Substitutions in an antibody Fv against a Devosia DUF559 protein

The target was a DUF559 domain-containing protein from Devosia.

Target sequence: MPPAEARLWNYLRSLKEQGFRFRRQVQLGPYYVDFGCHHPKLVIEVDGETHFTPEAIAYDNRRSELIRREGYRIARYSNLDIRDNLEGVATHLAAVLAALPPPLIPPHKGEGDDGTAASAATGF

Starting Fv, numbered sequentially along each chain: VH: EVQLVESGGGLVQPGGSLRLSCAASGFTISDYSMHWVRQAPGKGLEWVARIWLTLDIIRYADSVKGRFTISADTSKNTAYLQMNSLRAEDTAVYYCARMSEYVLKGNIHIDYWGQGTLVTVSS VL: DIQMTQSPSSLSASVGDRVTITCRASQDVSLLGLNLLAWYQQKPGKAPKLLIYWASNLASGVPSRFSGSGSGTDFTLTISSLQPEDFATYYCQQSVGGLLTFGQGTKVEIK

The two are predicted to dock like this:
Amino acid sequence: MPPAEARLWNYLRSLKEQGFRFRRQVQLGPYYVDFGCHHPKLVIEVDGETHFTPEAIAYDNRRSELIRREGYRIARYSNLDIRDNLEGVATHLAAVLAALPPPLIPPHKGEGDDGTAASAATGF
Amino acid sequence: EVQLVESGGGLVQPGGSLRLSCAASGFTISDYSMHWVRQAPGKGLEWVARIWLTLDIIRYADSVKGRFTISADTSKNTAYLQMNSLRAEDTAVYYCARMSEYVLKGNIHIDYWGQGTLVTVSS
Amino acid sequence: DIQMTQSPSSLSASVGDRVTITCRASQDVSLLGLNLLAWYQQKPGKAPKLLIYWASNLASGVPSRFSGSGSGTDFTLTISSLQPEDFATYYCQQSVGGLLTFGQGTKVEIK
Repeated sequence: MPPAEARLWNYLRSLKEQGFRFRRQVQLGPYYVDFGCHHPKLVIEVDGETHFTPEAIAYDNRRSELIRREGYRIARYSNLDIRDNLEGVATHLAAVLAALPPPLIPPHKGEGDDGTAASAATGF
Repeated sequence: EVQLVESGGGLVQPGGSLRLSCAASGFTISDYSMHWVRQAPGKGLEWVARIWLTLDIIRYADSVKGRFTISADTSKNTAYLQMNSLRAEDTAVYYCARMSEYVLKGNIHIDYWGQGTLVTVSS
Repeated sequence: DIQMTQSPSSLSASVGDRVTITCRASQDVSLLGLNLLAWYQQKPGKAPKLLIYWASNLASGVPSRFSGSGSGTDFTLTISSLQPEDFATYYCQQSVGGLLTFGQGTKVEIK
């Protein structure tokens, strides 16, 4: 995993205590996304260097269309911002999450029933 | 310089419709969460609706769901509030507002407000 | 929905007094280590103006006599030495959960 993706992943894992369950390399149709959360439906992408060929652009457009069709919003952060300004990335992510519906099953403070039948009932 | 200019307010009968406009300058509206907030005469502030185009986020207060529609035209850098089935309790000054930019356009609090436009719903 | 309750609803004070306004949220308004609580000042006939963001951060151009404190559900706006230009209505506002909610306002009158 590239250094910027690893840095962002470590931060995203810490958000589980607040009810945001992010996963790496989430499959959506034929595509894989860097990080995803189902409740709320949010894809996070780490943008690297962009290829400007017509084929690359068309591929990215089809991919983004499918992700949106599945109900996901897409937040994109550059490698530079993650490396040099993770605080700004985290603040922007907070704004995005604040604008979306809260997680389906909020976490409890303790070890209690946070992962009960509701967590096992992943059909949400 | 950031500016927000509301227009389209006026006197309307109950059941009527109005469309408010918010012309923005000094920033690109599609990058920000844009809001409508209203204030009835002598009363406090009440949030009405938000739109954040790049993230496809649109939300409404329960008091206006089904009657009001927020939208934006990026070519005109303008947000709109279509108000249908107006009621006396919708009488208010309507403010357009932008949520703040912090480092990466982190939009958590309102940092710019327009001057407001008055909507009066009366028979 | 998160309800925001301000206290008092109004007050009168003299120039130079220390003024304290409280805001209570029905639920925790923190997200990702940030208290998503702001304070606004509104003078008669004018649009609101941001004073404090993230509960305790002073907005640009706001005099240092204004300060904010608190976390979680209980927040305070303090004016350390009230000035004539500070007569206004003050609102707290939260932005957690996709919706925005304002307190009912606190009117500050100068004696």

All structures and binding outcomes here were predicted from a modelled interface, not measured.

The first variant carried heavy-chain R50K, W52F and N107V. Arg50 had rested against target Ala99, Trp52 had covered target Ala95, Val96 and Ala99, and Asn107 had grazed target Ala95. The predicted effect was negative, so the starting design remained the current lead. The variant could not be placed reliably on the target. Phenylalanine may have covered less helix than tryptophan, though any of the substitutions could have been responsible.

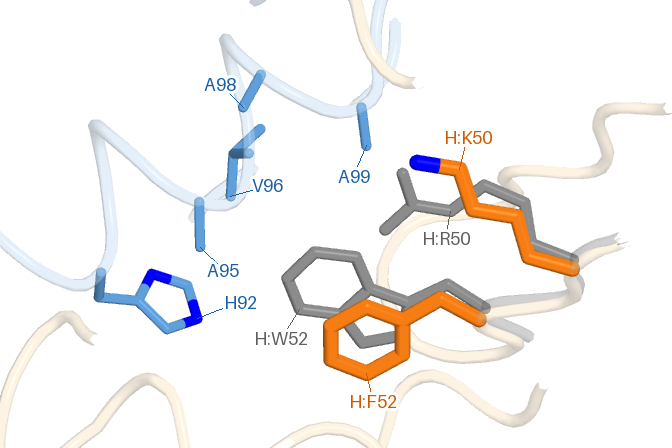
Heavy-chain W52F and R50K overlaid on the earlier pose near target His92, Ala95, Val96, Ala98 and Ala99, with old side chains gray, new ones orange and target residues blue. In every panel, a dashed line is a polar contact in that particular model; a bond that most other predictions lack is treated as absent in the text.

Heavy-chain Y102L and V103I came next, with light-chain S95W. Tyr102 had leaned on target Thr91, while Val103 had brushed target Asn85 and Gly88, and Ser95 target Ala98. The combination was predicted to impair binding. Its new contacts were uncertain, but losing an aromatic ring or crowding a serine's space with tryptophan were both plausible costs.

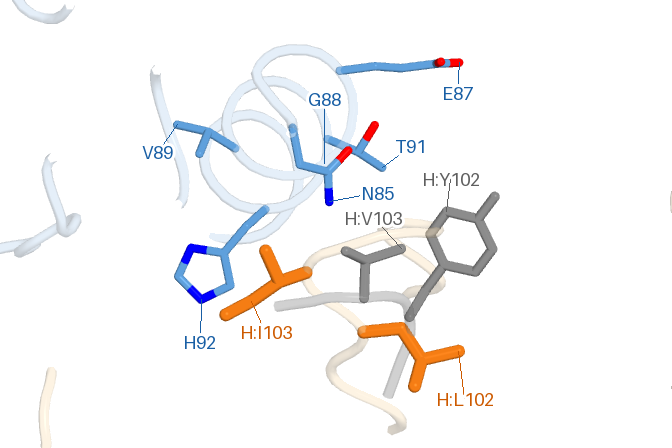
Heavy-chain V103I and Y102L with target Asn85, Glu87, Gly88, Val89, Thr91 and His92.

Light-chain L34D changed a CDR-L1 leucine that only skimmed target Thr91 and Ala94. It was predicted to be harmful, and no dependable bound structure emerged. Aspartate is costly to shield from water, so its charge may have suited this edge of the interface poorly.

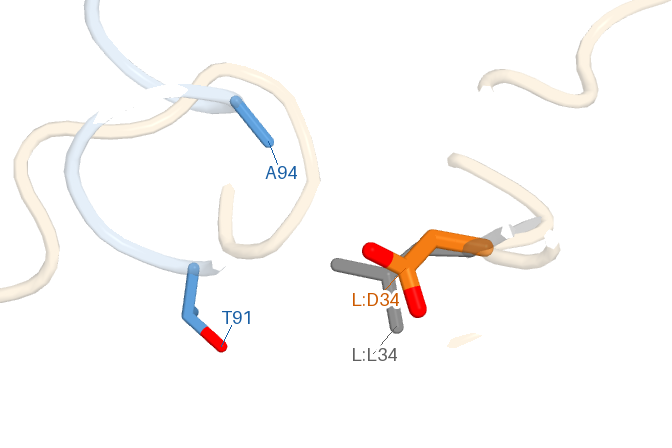
Light-chain L34D overlaid near target Thr91 and Ala94.

Heavy-chain R50M, W52I and L55M all fell in CDR-H2. Arg50 had contacted target Ala99, Leu55 target Val96, and Trp52 both of those along with Ala95. The predicted effect was negative, with the binding position unresolved. All the replacements were hydrophobic, which suggested that greasiness alone could not stand in for the original shapes or charge.

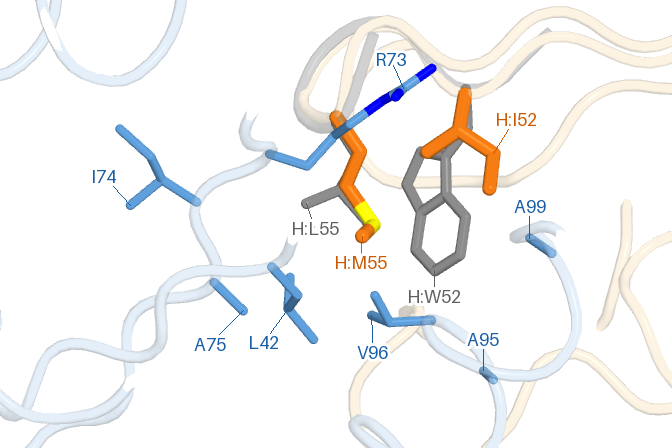
Heavy-chain L55M and W52I overlaid near target Leu42, Arg73, Ile74, Ala75, Ala95, Val96 and Ala99.

Another variant joined heavy-chain L55I, beside target Val96, to light-chain L31N and L32D. Leu31 had nestled against target Phe20, Ala94, Leu97 and Ala98. Leu32 had met target Leu15, Leu93, Ala94 and Leu97, and its backbone had hydrogen-bonded to target Gln18. These substitutions were predicted to impair binding. There was no trustworthy structure to inspect, but polar side chains were probably poor partners for such a nonpolar patch.

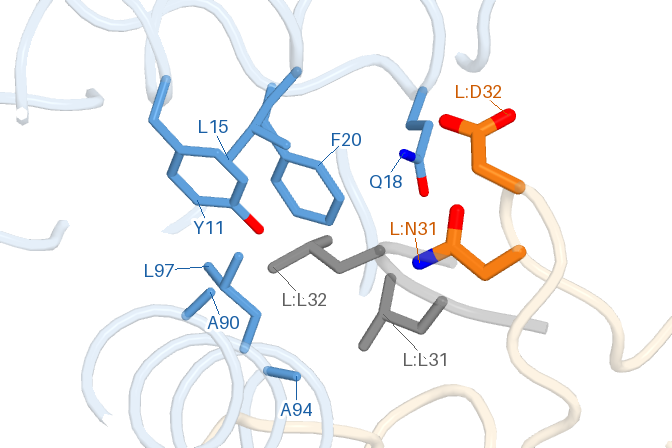
Light-chain L32D and L31N overlaid near target Tyr11, Leu15, Gln18, Phe20, Ala90, Ala94 and Leu97.

Heavy-chain R59Q, Y102F and V103D were tried together. Arg59 had hydrogen-bonded to the backbone of target Ala99, Tyr102 had lain against target Thr91, and Val103 had just reached target Asn85 and Gly88. The set was predicted to be harmful and gave no clear pose. Glutamine may have been too short to keep the bond, or aspartate too polar for its surroundings.

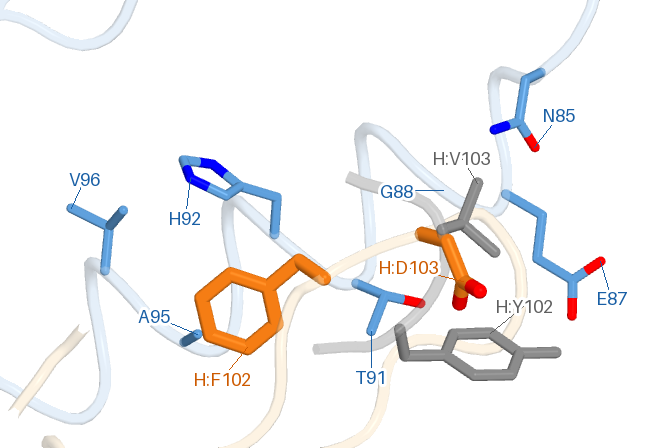
Heavy-chain Y102F and V103D overlaid near target Asn85, Glu87, Gly88, Thr91, His92, Ala95 and Val96.

Heavy-chain L104I was combined with light-chain G33I and L36M. Leu104 had sat against target Gly88, Val89 and His92, whereas Gly33 and Leu36 had lightly touched target Gln18 and Ala98, respectively. The predicted effect was negative, and the new contacts could not be established. Isoleucine branches close to the backbone and might have strained either loop, particularly in place of glycine.

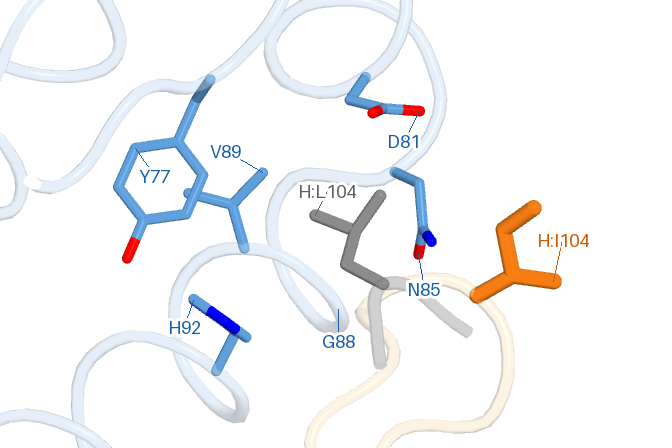
Heavy-chain L104I with target Tyr77, Asp81, Asn85, Gly88, Val89 and His92.

Heavy-chain R50S, on its own, shortened the side chain resting on target Ala99. It was predicted to impair binding and left the Fv without a convincing placement. Serine probably could not span the gap. Lysine and methionine had also appeared here in unfavorable variants, consistent with a preference for arginine, although neither was tested alone.

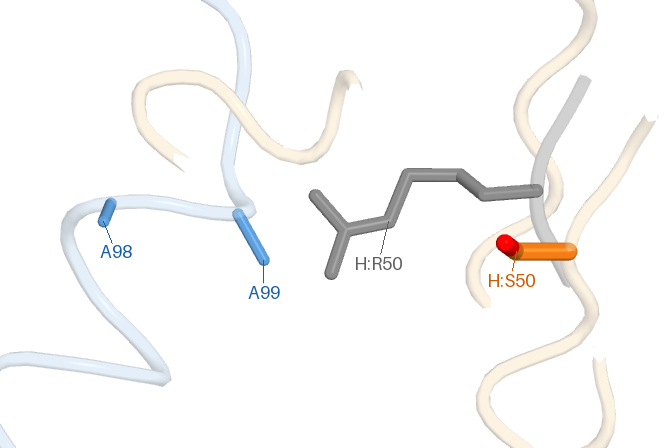
Heavy-chain R50S with target Ala98 and Ala99.

Heavy-chain W52Y and D56G accompanied light-chain G98D. Trp52 had covered target Ala95, Val96 and Ala99, the Asp56 backbone had hydrogen-bonded to target Arg73, and Gly98 had bonded backbone to backbone with target Ala98. Together they were predicted to be harmful. The bound arrangement was unclear, but a smaller ring or a change in loop geometry around those bonds could have contributed.

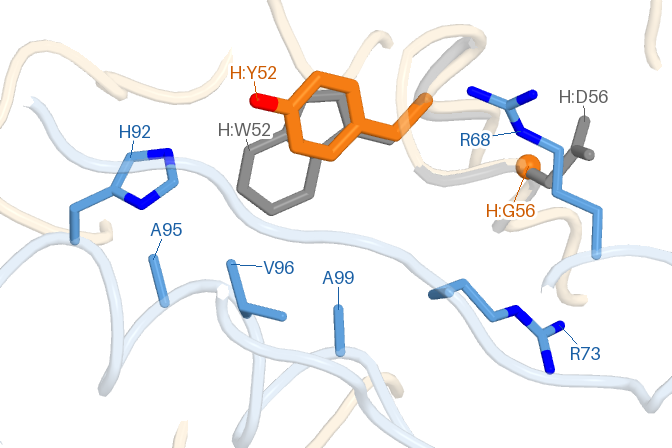
Heavy-chain W52Y and D56G overlaid near target Arg68, Arg73, His92, Ala95, Val96 and Ala99.

Light-chain L34T revisited the leucine bordering target Thr91 and Ala94. Its predicted effect was negative, with no reliable complex. Since neutral threonine and charged aspartate had both fared poorly, charge could not be the whole explanation. Leucine's nonpolar bulk may have helped hold CDR-L1 in shape.

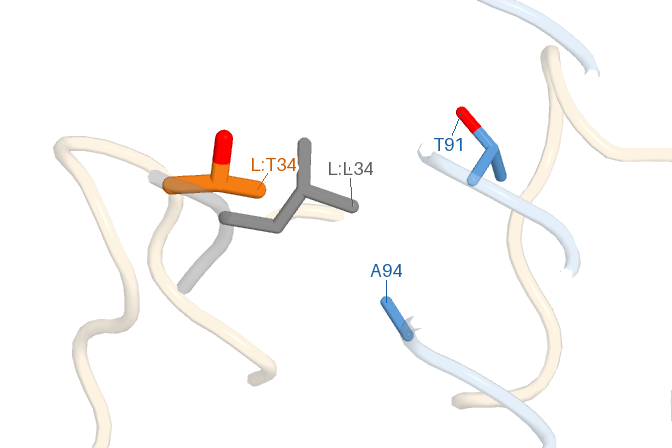
Light-chain L34T overlaid near target Thr91 and Ala94.

Heavy-chain V103T came with light-chain L31Y and G98W. Val103 had skimmed target Asn85 and Gly88, Leu31 had fitted against target Phe20, Ala94, Leu97 and Ala98, and Gly98 had hydrogen-bonded to the backbone of target Ala98. The variant was predicted to impair binding. Its contacts remained uncertain, though the large aromatic rings might have crowded the target helix near Ala98.

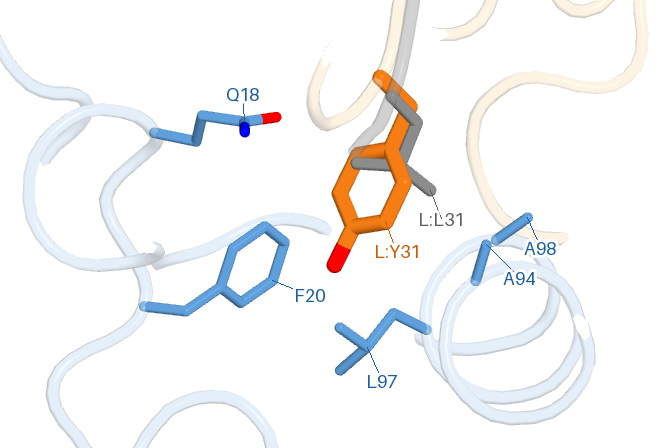
Light-chain L31Y overlaid near target Gln18, Phe20, Ala94, Leu97 and Ala98.

Heavy-chain R50K, L55H and I57L returned to CDR-H2, where Arg50 had met target Ala99, Leu55 target Val96, and Ile57 target Ala99 and Leu100. This combination was predicted to be harmful and yielded no settled pose. Polar histidine may have matched the target's valine poorly, but the conservative swaps could also have mattered.

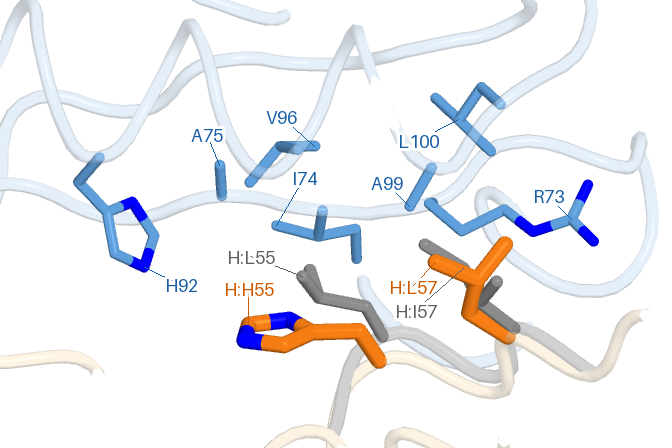
Heavy-chain L55H and I57L overlaid near target Arg73, Ile74, Ala75, His92, Val96, Ala99 and Leu100.

Light-chain L36Q replaced a leucine in glancing contact with target Ala98. The predicted effect was negative, and the variant's placement was doubtful. So slight a contact did not explain the result, though the leucine may have supported neighboring loops. The starting design was still the current lead.

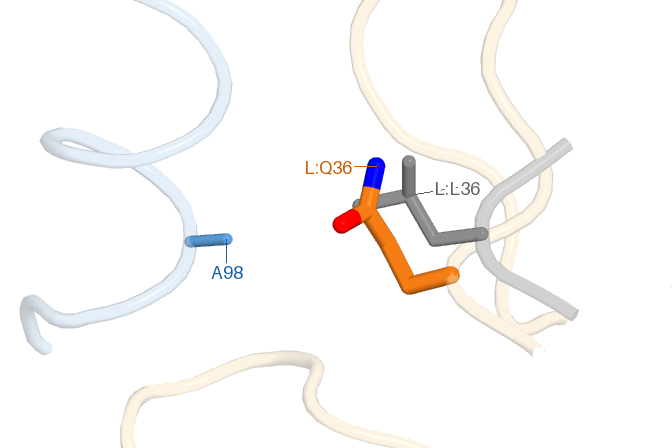
Light-chain L36Q with target Ala98.

Heavy-chain H109A trimmed a CDR-H3 histidine that had no consistent contact with the target. It was predicted to improve binding, and this variant became the current lead. Ala109 made no steady contact either. Elsewhere, heavy-chain Leu55 gained packing against target Ala75, while heavy-chain Arg59 lost its hydrogen bond to target Ala99. The benefit was presumably indirect, perhaps because a smaller residue let the loops settle differently.

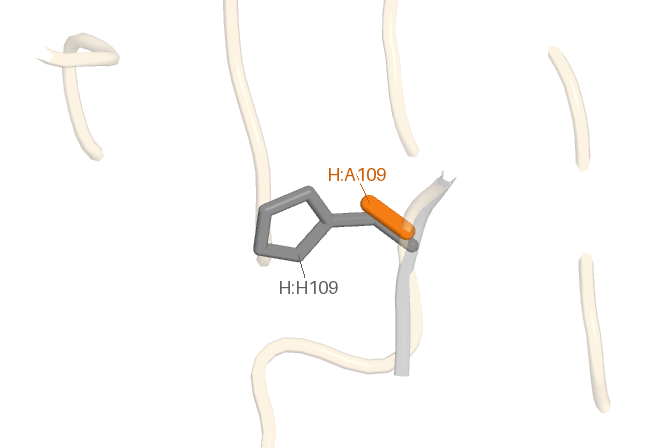
Heavy-chain H109A, with no target residue close enough to draw.

On that background came heavy-chain V103I and K105G with light-chain V96A. The old contacts had all been marginal: Val103 with target Gly88, Lys105 with target Gly88 and Thr91, and light-chain Val96 with target Ala98. The predicted effect was strongly positive, and all three substitutions passed into the current lead.

Ile103 now packed against target Tyr77, Asp81, Gly88 and His92. Gly105 had no stable contact, and Ala96 still only grazed target Ala98. Heavy-chain Arg59 regained its bond to target Ala99 and heavy-chain Ile108 reached target Thr91, while light-chain Gly97 lost a backbone hydrogen bond with target Ala98. The isoleucine's broader packing offered a tempting explanation, but V103I had also appeared in an unfavorable variant. It may have needed a flexible glycine nearby, or simply been outweighed by its earlier companions.

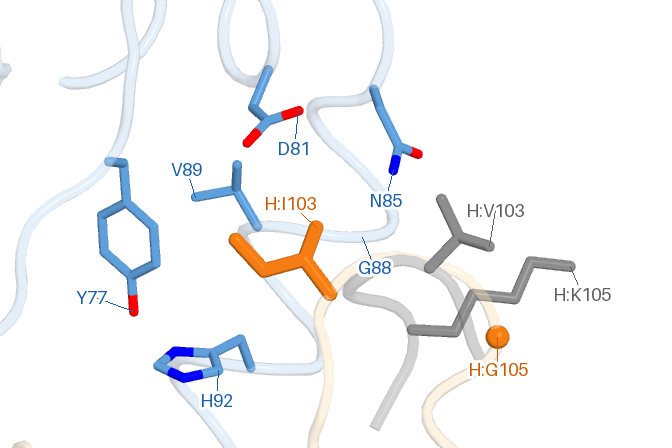
Heavy-chain V103I and K105G, with the old binder laid onto the new pose, near target Tyr77, Asp81, Asn85, Gly88, Val89 and His92.

Heavy-chain E101D and Y102G were then combined with light-chain G98P. In the current lead, Glu101 had rested on target Ala95, Tyr102 no longer had a steady contact, and Gly98 had kept its backbone bond with target Ala98. The set was predicted to improve binding greatly and was retained.

Asp101 only brushed target His92 and Ala95, and Gly102 just reached target His92. Pro98, which has no backbone NH to donate, gave up the hydrogen bond and lay against target Ala99, while light-chain Leu32 lost its packing with target Leu93. Proline may have stiffened CDR-L3 and offered a compact nonpolar surface that aspartate and tryptophan could not. Removing an idle tyrosine might equally have eased the fit of CDR-H3, so no single substitution could take the credit.

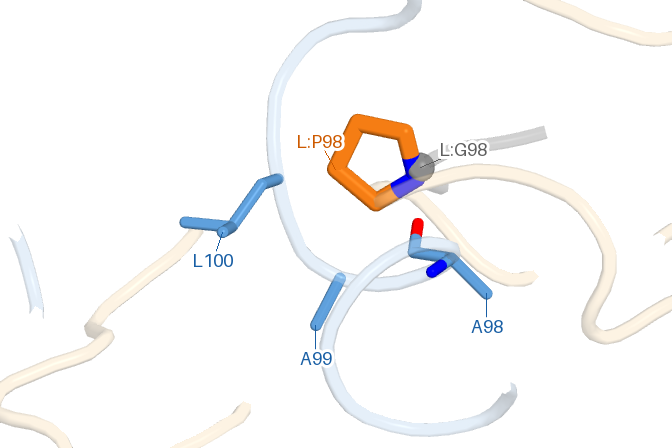
Light-chain G98P with target Ala98, Ala99 and Leu100.

This variant was the best overall, with a confidently modelled interface and far better predicted binding than the start. It carried heavy-chain E101D, Y102G, V103I, K105G and H109A, plus light-chain V96A and G98P.

Final Fv: VH: EVQLVESGGGLVQPGGSLRLSCAASGFTISDYSMHWVRQAPGKGLEWVARIWLTLDIIRYADSVKGRFTISADTSKNTAYLQMNSLRAEDTAVYYCARMSDGILGGNIAIDYWGQGTLVTVSS VL: DIQMTQSPSSLSASVGDRVTITCRASQDVSLLGLNLLAWYQQKPGKAPKLLIYWASNLASGVPSRFSGSGSGTDFTLTISSLQPEDFATYYCQQSAGPLLTFGQGTKVEIK

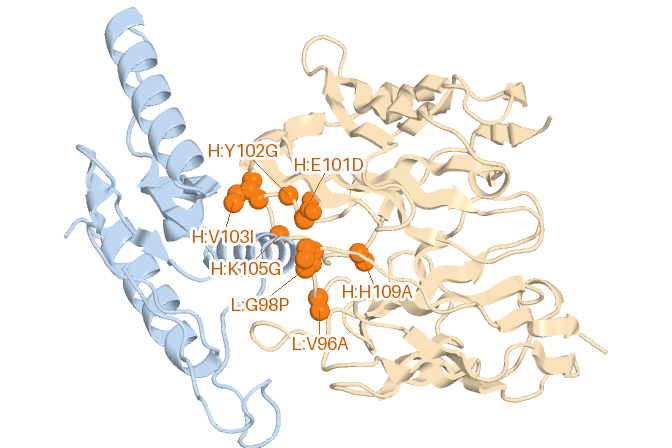
The whole final complex, with the target pale blue, the binder pale orange and side chains that differ from the start as orange spheres.

Overall, the predictions favored close, mostly nonpolar packing along the target helix from Gly88 to Ala99. On the heavy-chain side, that meant a broad aromatic Trp52 over target His92, Ala95, Val96 and Ala99, flanked by aliphatic Leu55 and Ile57. Long arginines at 50 and 59 reached target Ala99, and the backbone at 55 and 56 hydrogen-bonded to target Arg73. Heavy-chain Ile103 ended up against target Tyr77, Val89 and His92, and Ile108 against target Thr91, Ala94 and Ala95, with smaller residues favored around them in CDR-H3.

On the light-chain side, the predictions favored leucines at 31 and 32 for the patch around target Leu15, Phe20 and Leu97, Trp54 against target Thr91, and a compact Pro98 beside target Ala99. They argued most directly against cutting heavy-chain Arg50 down to serine or making light-chain Leu34 or Leu36 polar, even though those leucines hardly met the target. Less certainly, since the substitutions came in groups, they discouraged shrinking heavy-chain Trp52, putting polar residues at light-chain 31 and 32, and adding aromatic bulk to CDR-L3.